Researcher: The target is the CRISPR type III-B/RAMP module-associated protein Cmr5 from Ignavibacteria: MNKKVNQQIPKALEAIKTSKMANDDNIVDKEFKGYIASMGASIIQSGLIATLAFYSNEQSQAKKRLNLLRAIMLLIDSTSDKELLNYVLSNTNNGTNKIEIDKFEKNISTSLVALKLALRTFKQKEL

The starting antibody Fv, numbered sequentially along each chain (H: heavy, L: light; target residues unprefixed), is: VH: EVQLQESGAELVRPGTSVKMSCKAAGYDFAYHYIGWVKQRPGHGLEWIGDIYPGSGGANYNEKFKGKATLTADTSSSTAYMQLSSLTSEDSALYYCARARWAIKEVLAYWGQGTLVTVSA VL: DIVMTQSPASLSASVGETVTITCRASENVDYFLTWYQQKQGKSPQLLVYNAKTLFEGVPSRFSGSGSGTQFSLKINSLQPEDFGSYYCQHYHSEPYTFGTGTKLEIK

In silico complex, binder last:
Amino acid sequence: MNKKVNQQIPKALEAIKTSKMANDDNIVDKEFKGYIASMGASIIQSGLIATLAFYSNEQSQAKKRLNLLRAIMLLIDSTSDKELLNYVLSNTNNGTNKIEIDKFEKNISTSLVALKLALRTFKQKEL
Amino acid sequence: EVQLQESGAELVRPGTSVKMSCKAAGYDFAYHYIGWVKQRPGHGLEWIGDIYPGSGGANYNEKFKGKATLTADTSSSTAYMQLSSLTSEDSALYYCARARWAIKEVLAYWGQGTLVTVSA
Amino acid sequence: DIVMTQSPASLSASVGETVTITCRASENVDYFLTWYQQKQGKSPQLLVYNAKTLFEGVPSRFSGSGSGTQFSLKINSLQPEDFGSYYCQHYHSEPYTFGTGTKLEIK
Repeated sequence: MNKKVNQQIPKALEAIKTSKMANDDNIVDKEFKGYIASMGASIIQSGLIATLAFYSNEQSQAKKRLNLLRAIMLLIDSTSDKELLNYVLSNTNNGTNKIEIDKFEKNISTSLVALKLALRTFKQKEL
Repeated sequence: EVQLQESGAELVRPGTSVKMSCKAAGYDFAYHYIGWVKQRPGHGLEWIGDIYPGSGGANYNEKFKGKATLTADTSSSTAYMQLSSLTSEDSALYYCARARWAIKEVLAYWGQGTLVTVSA
Repeated sequence: DIVMTQSPASLSASVGETVTITCRASENVDYFLTWYQQKQGKSPQLLVYNAKTLFEGVPSRFSGSGSGTQFSLKINSLQPEDFGSYYCQHYHSEPYTFGTGTKLEIK
């Protein structure tokens, strides 16, 4: 287990609640495990920017995916008020700074692992 | 830099409707929730509901279902609230407010309010 | 609905004093609580969210505390600009109800 992931787990527990990935009874829909896995795979296959753009604009499931993006933002920079895609673009010269893109991919991937592990401490609900 | 400009005061008759606007500037309007809050003198604050402009999806306090209708026009960066079947209980100051992106329930930037006076 | 009860309803204090305003929820709201300040004739302003987190630009003399059903806003070393009304609001579940309000008057 990565030391950076372990350090993120307490923040991930808080982010799951604050982003409303968990409902008011602290129950999490099982779909979020799938969303985390799909996002991780999409970052590898299609890159970070394309993945964030897809997750940010899906209207039919926007509320659930949006809560995952909000949890990620709380882990990356809890003081920022920017939407996650715009946050990444503004800090990577609109996606052209490869060094900064690689840093964000690493940080967001660490956040996804921490969220996946933290989700296991919540009661799970089908659908 | 975030700015919310609400429409001007309204003097209206009972039984009519009123539609007020909230023009946003300084941020990406489609991606941030707008909340609406009622304030009557001496009665404190009431959460009416919120809207996600990108989808048009709205959530309402049950007390305001059928009273308030929230809409948004992303092409003009403007959110709207319509109040129907007005009574004296609807006389109040109405705020729009933009939420923090990551916590939609936390209202960080407020308009100046629209005063609605319902008078026979 | 969750009822949010603030106390005191009003208080007077001198510049330099420390005051504490309380907010009680009728049901558990975890840490999902905001504090707003509203100066006379102005819109509300966010002070604290998540019970204890200061919003950007809010002076450090403000602090929030509590969880569950009991919450406090503390103002150390009161300044003339701190007078006005203070409201808590929970956001644990819909509807997100506001507290009854506390009016702070500077002597």

Modeller: All structures and binding effects here are computed estimates, untested by experiment.

Researcher: How does H:H32Y + H:I103V + L:Y31F + L:T53W fare against the starting design?

Modeller: It is predicted to fare better, and becomes the reference. L:W53 reaches K11 and hydrogen-bonds to E14, where threonine made no lasting contact. H:Y32 gains a bond to the E83 backbone, and H:V103 still sits against T18 and L74. L:F31 gives up tyrosine's hydrogen bonds but lies against E14 and K17. The added aromatic reach may help, though no mutation is isolated.

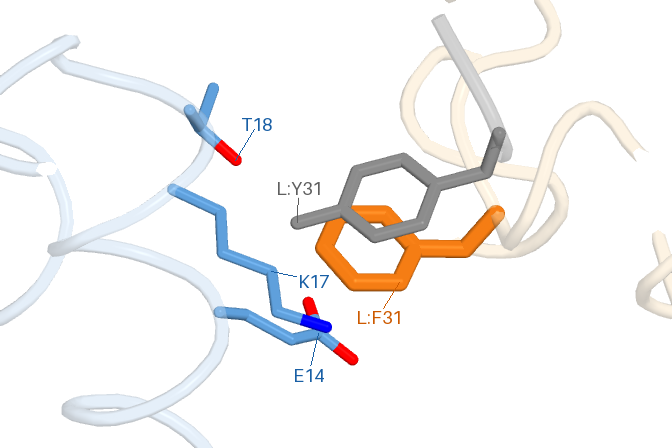
L:Y31F near E14, K17 and T18, with the old side chain gray, the new orange and target residues blue. Throughout, dashed lines are the polar contacts of just the one model drawn; a bond that most other predictions lack is treated as absent in the text.

Researcher: Would H:Y33W + L:F31H + L:Y49F improve on the reference?

Modeller: No, a large predicted setback. Without its hydroxyl, framework residue L:F49 cannot bond to the S78 backbone, and it leaves L74. The more polar L:H31 only grazes E14, while H:W33 stays marginal at R70.

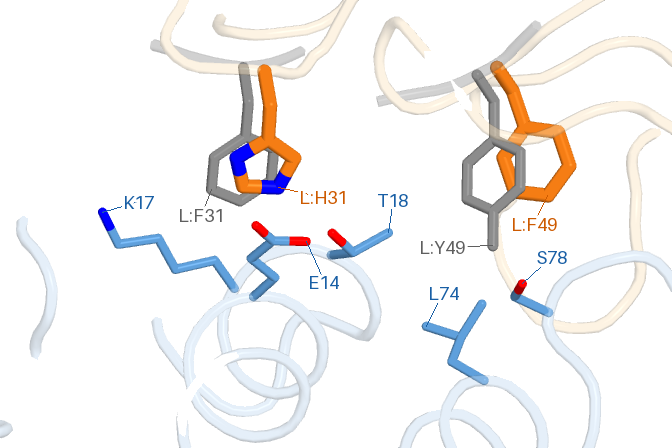
L:F31H and L:Y49F with E14, K17, T18, L74 and S78.

Researcher: Does H:A58T + L:F55A + L:E94D compromise recognition?

Modeller: No, predicted recognition improves, making this the reference. Shrinking L:F55 in CDR-L2 removes its contact with D81, while H:A108 and H:Y109 gain contacts there and H:R100 bonds to the T79 backbone. Perhaps alanine makes room for CDR-H3. The other two positions have no persistent target contact, but may contribute indirectly.

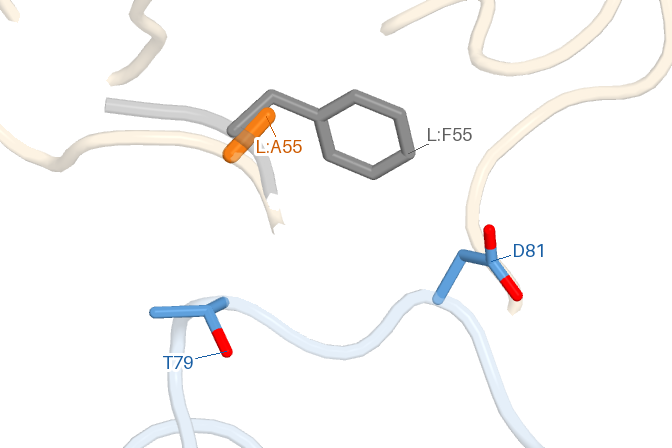
L:F55A beside T79 and D81.

Researcher: With L:F31Y + L:F32Y + L:Y49I + L:L54Y, does the binder hold on differently?

Modeller: Yes, it is predicted to lose much of its hold. L:I49 loses L74 and S78, a plausible cause. L:Y31 regains a bond to the E14 backbone, L:Y32 still meets K17, and L:Y54 remains peripheral.

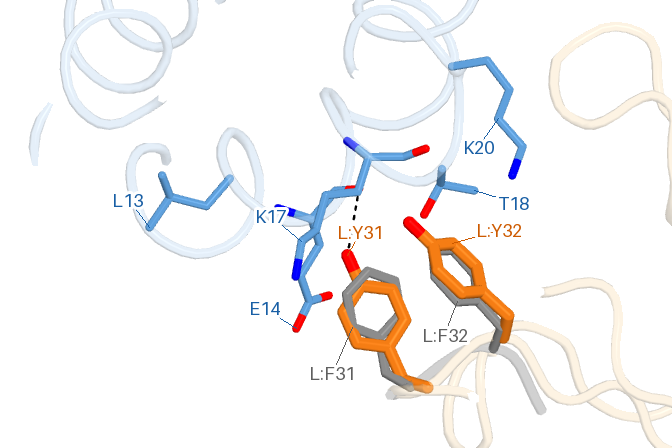
L:F31Y and L:F32Y near E14, K17, T18 and K20.

Researcher: Would H:A102Y + L:F32Q + L:W53D lose grip?

Modeller: Yes, its predicted grip loosens sharply, with no reliable pose to inspect. In the reference, H:A102 nestles against R70, M73 and L74, where tyrosine may not fit. The rings contacting K17 and E14 also disappear.

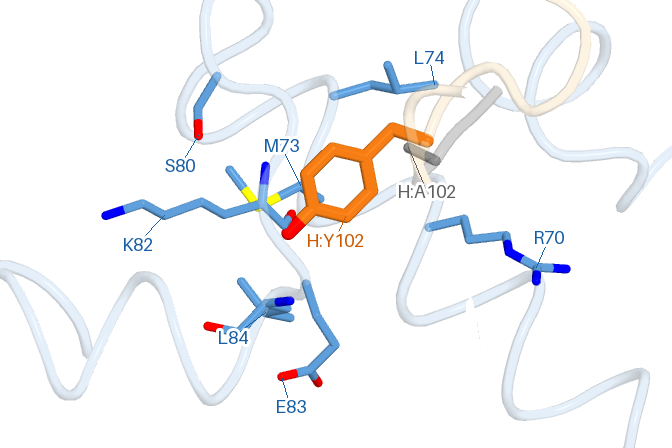
H:A102Y near R70, M73 and L74, overlaid on the reference pose.

Researcher: How does H:R100K + H:W101V + H:V103L + L:W53N compare?

Modeller: Far worse in the prediction, and its placement is uncertain. H:W101 in CDR-H3 normally spans L69, R70, M73 and K82 through L84, a surface valine probably cannot cover. Contacts at the other three positions are also at stake, so blame cannot be assigned.

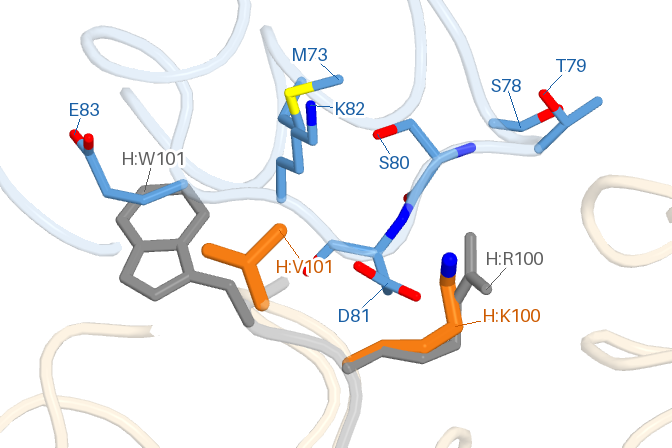
H:W101V and H:R100K near M73 and S78 through E83, overlaid on the reference pose.

Researcher: Would H:W101F + L:F31Y + L:W53T be an improvement?

Modeller: No, a major predicted setback, without a trustworthy pose. Phenylalanine is aromatic but smaller than H:W101, and L:T53 restores a residue that originally failed to engage the target. Losing both tryptophans may remove too much contact surface.

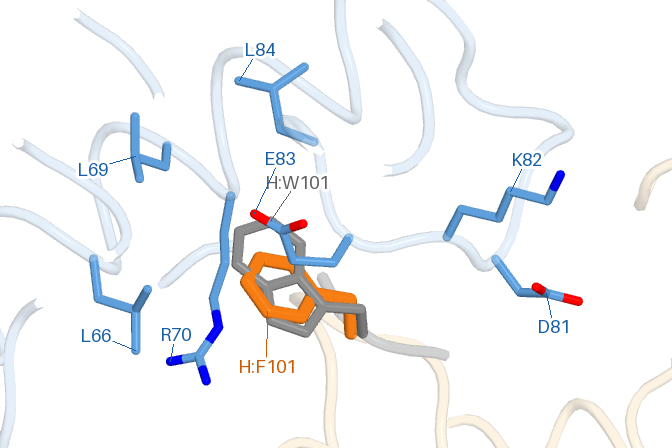
H:W101F near L69, R70 and L84, overlaid on the reference pose.

Researcher: Does H:Y32K + H:R100N + H:V103F + L:D30P compromise recognition?

Modeller: Yes, severely, by prediction, and no convincing pose emerges. The mutations remove side chains that bond to the E83 backbone, the S78–S80 backbone and K17, respectively H:Y32, H:R100 and L:D30. H:F103 might also crowd T18 and L74.

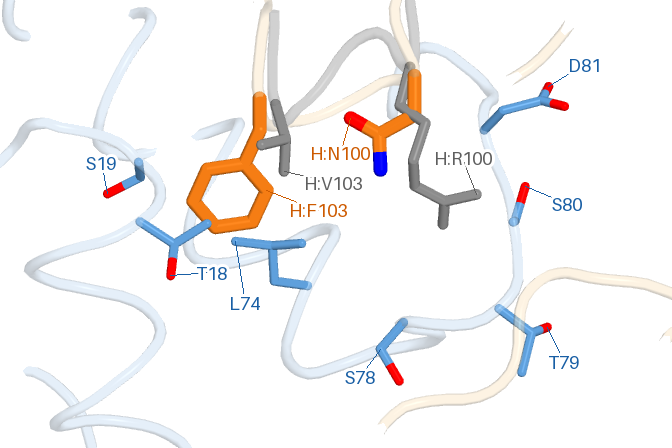
H:V103F and H:R100N near T18, L74 and S78 through D81, overlaid on the reference pose.

Researcher: Does L:F31E + L:N50Y + L:W53N change the hold?

Modeller: Yes, the modelled hold is far weaker. L:E31 and L:N53 both disengage, abandoning the rings' contacts along K11, E14 and K17. L:Y50 trades a hydrogen bond to T18 for contact with E14, apparently too little compensation.

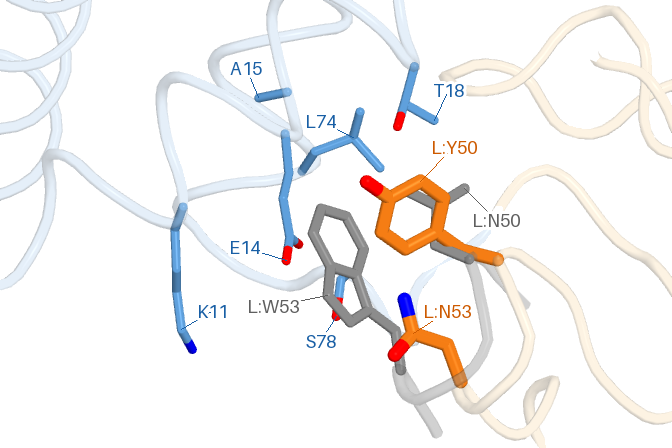
L:W53N and L:N50Y near K11, E14, T18, L74 and S78.

Researcher: Would H:V103N + L:W53D + L:L54I loosen the grip?

Modeller: Yes, greatly, as modelled. L:D53 puts a negative charge beside E14, so repulsion probably compounds the lost packing. Polar H:N103 keeps T18 but loses hydrophobic L74. L:I54 merely brushes T79.

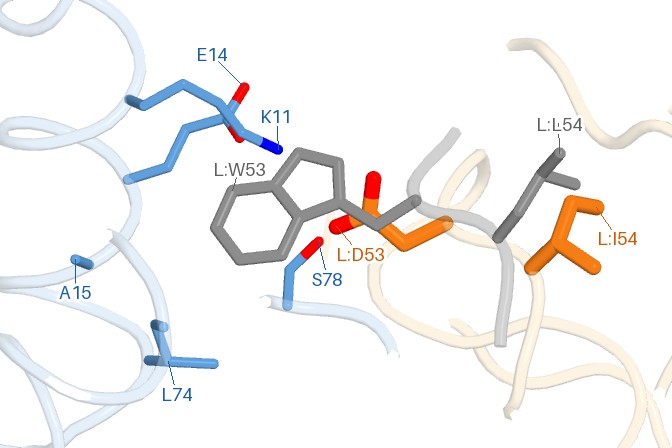
L:W53D and L:L54I near K11, E14, L74 and S78.

Researcher: How does H:A30T + H:W101Y + L:F31Y fare?

Modeller: It is predicted to fare far worse. H:Y101 keeps most of tryptophan's contacts but misses L84, and H:A108 and H:Y109 lose contacts with D81. L:Y31 adds its bond to the E14 backbone, and H:T30 stays off the target. These modest changes only partly explain the drop.

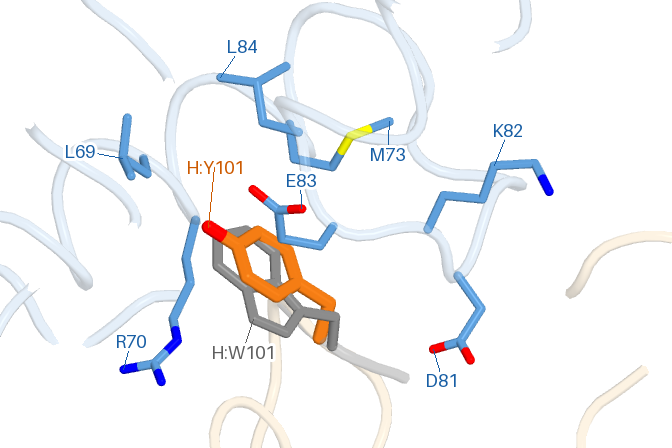
H:W101Y among L69, R70, M73 and D81 through L84.

Researcher: Would H:Y31N + L:Y49L + L:L54N improve matters?

Modeller: No, a predicted setback. L:L49 loses L74 and S78, and L:W53 loses K11 and its bond to E14. The other two positions had only glancing contacts, which suggests the missing L:Y49 matters most.

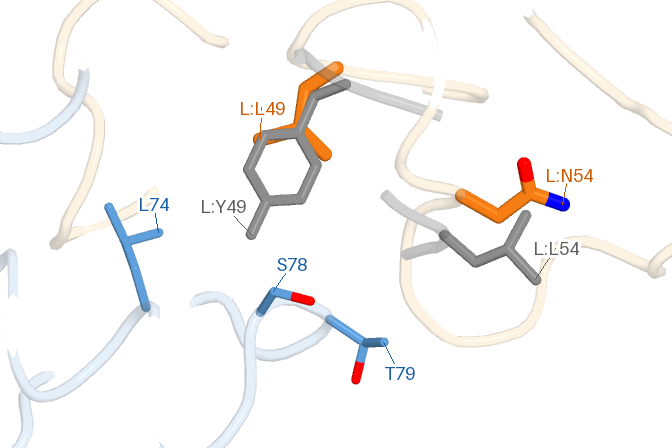
L:Y49L and L:L54N near L74, S78 and T79.

Researcher: Does H:Y31F + H:R98S + H:V103I + L:D30L compromise recognition?

Modeller: Yes, predicted recognition suffers greatly, leaving no dependable pose. Two salt bridges become impossible, H:R98 with D81 and L:D30 with K17. That seems likelier to matter than H:I103, which the starting design accommodated.

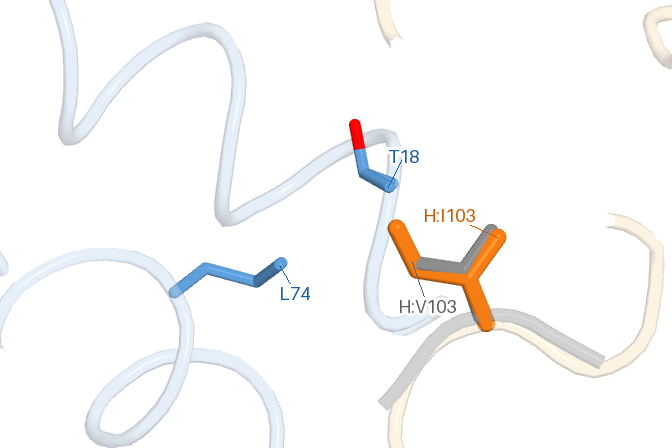
H:V103I beside T18 and L74, overlaid on the reference pose.

Researcher: Does H:R98Y + H:R100L + L:Y49N hold on differently?

Modeller: Yes, it is expected to hold far less well. H:Y98 replaces the D81 salt bridge with a neutral hydrogen bond. H:L100 still touches D81, but its side chain cannot bond to the S78–S80 backbone, and L:N49 disengages. This acidic loop probably prefers positively charged donors.

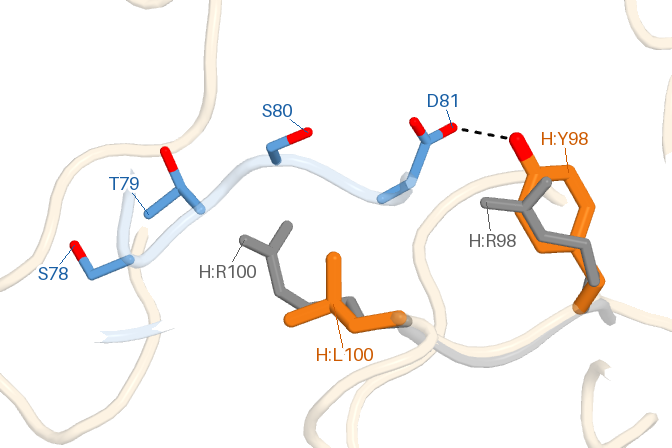
H:R100L and H:R98Y with S78, T79, S80 and D81.

Researcher: Would H:Y31I + H:R100K + H:K104P lose grip?

Modeller: No, its predicted grip tightens, and it becomes the reference. H:I31 rests against E83, where tyrosine only skimmed Q59. H:K100 keeps the positive charge and the bonds to the S78 and S80 backbone, though not T79. H:P104 adds contact with R70 and may stiffen CDR-H3. Their separate contributions are unknown.

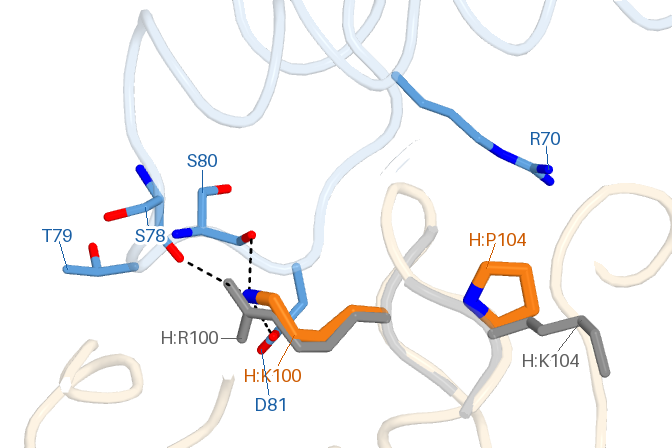
H:R100K and H:K104P with R70 and S78 through D81.

Researcher: Which design is best overall?

Modeller: That last variant, predicted to bind far better than the start. It carries H:Y31I + H:H32Y + H:A58T + H:R100K + H:I103V + H:K104P + L:Y31F + L:T53W + L:F55A + L:E94D: VH: EVQLQESGAELVRPGTSVKMSCKAAGYDFAIYYIGWVKQRPGHGLEWIGDIYPGSGGTNYNEKFKGKATLTADTSSSTAYMQLSSLTSEDSALYYCARAKWAVPEVLAYWGQGTLVTVSA VL: DIVMTQSPASLSASVGETVTITCRASENVDFFLTWYQQKQGKSPQLLVYNAKWLAEGVPSRFSGSGSGTQFSLKINSLQPEDFGSYYCQHYHSDPYTFGTGTKLEIK

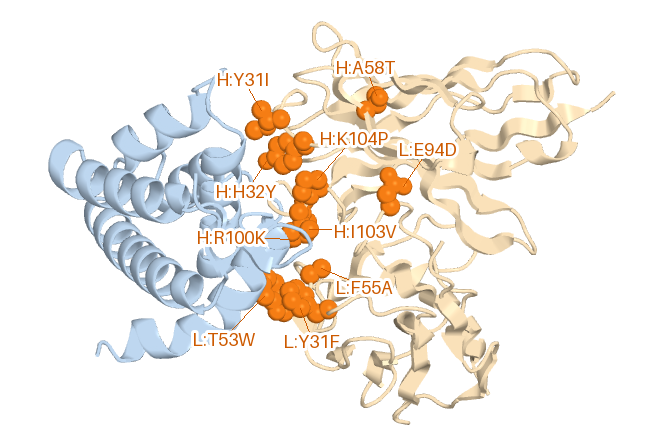
The final complex, target pale blue and binder pale orange, with side chains changed from the start as orange spheres.

Researcher: What does this target want from a binder?

Modeller: The predictions favor H:W101 across L69, R70, M73 and L84, followed by compact, nonpolar H:A102 and H:V103 against L74. The S78–D81 loop suits positive side chains at H:R98 and H:K100, plus the hydroxyls of L:Y49 and H:Y109, while H:Y32 bonds to the E83 backbone. The helix bearing K11, E14 and K17 suits the rings of L:F31 and L:W53, and acidic L:D30 and H:E105 pair with K17 and K20.

Although mutations were always combined, the predictions argue against replacing either tryptophan or L:Y49, crowding L74, placing an acid beside E14, or removing positive charge near D81.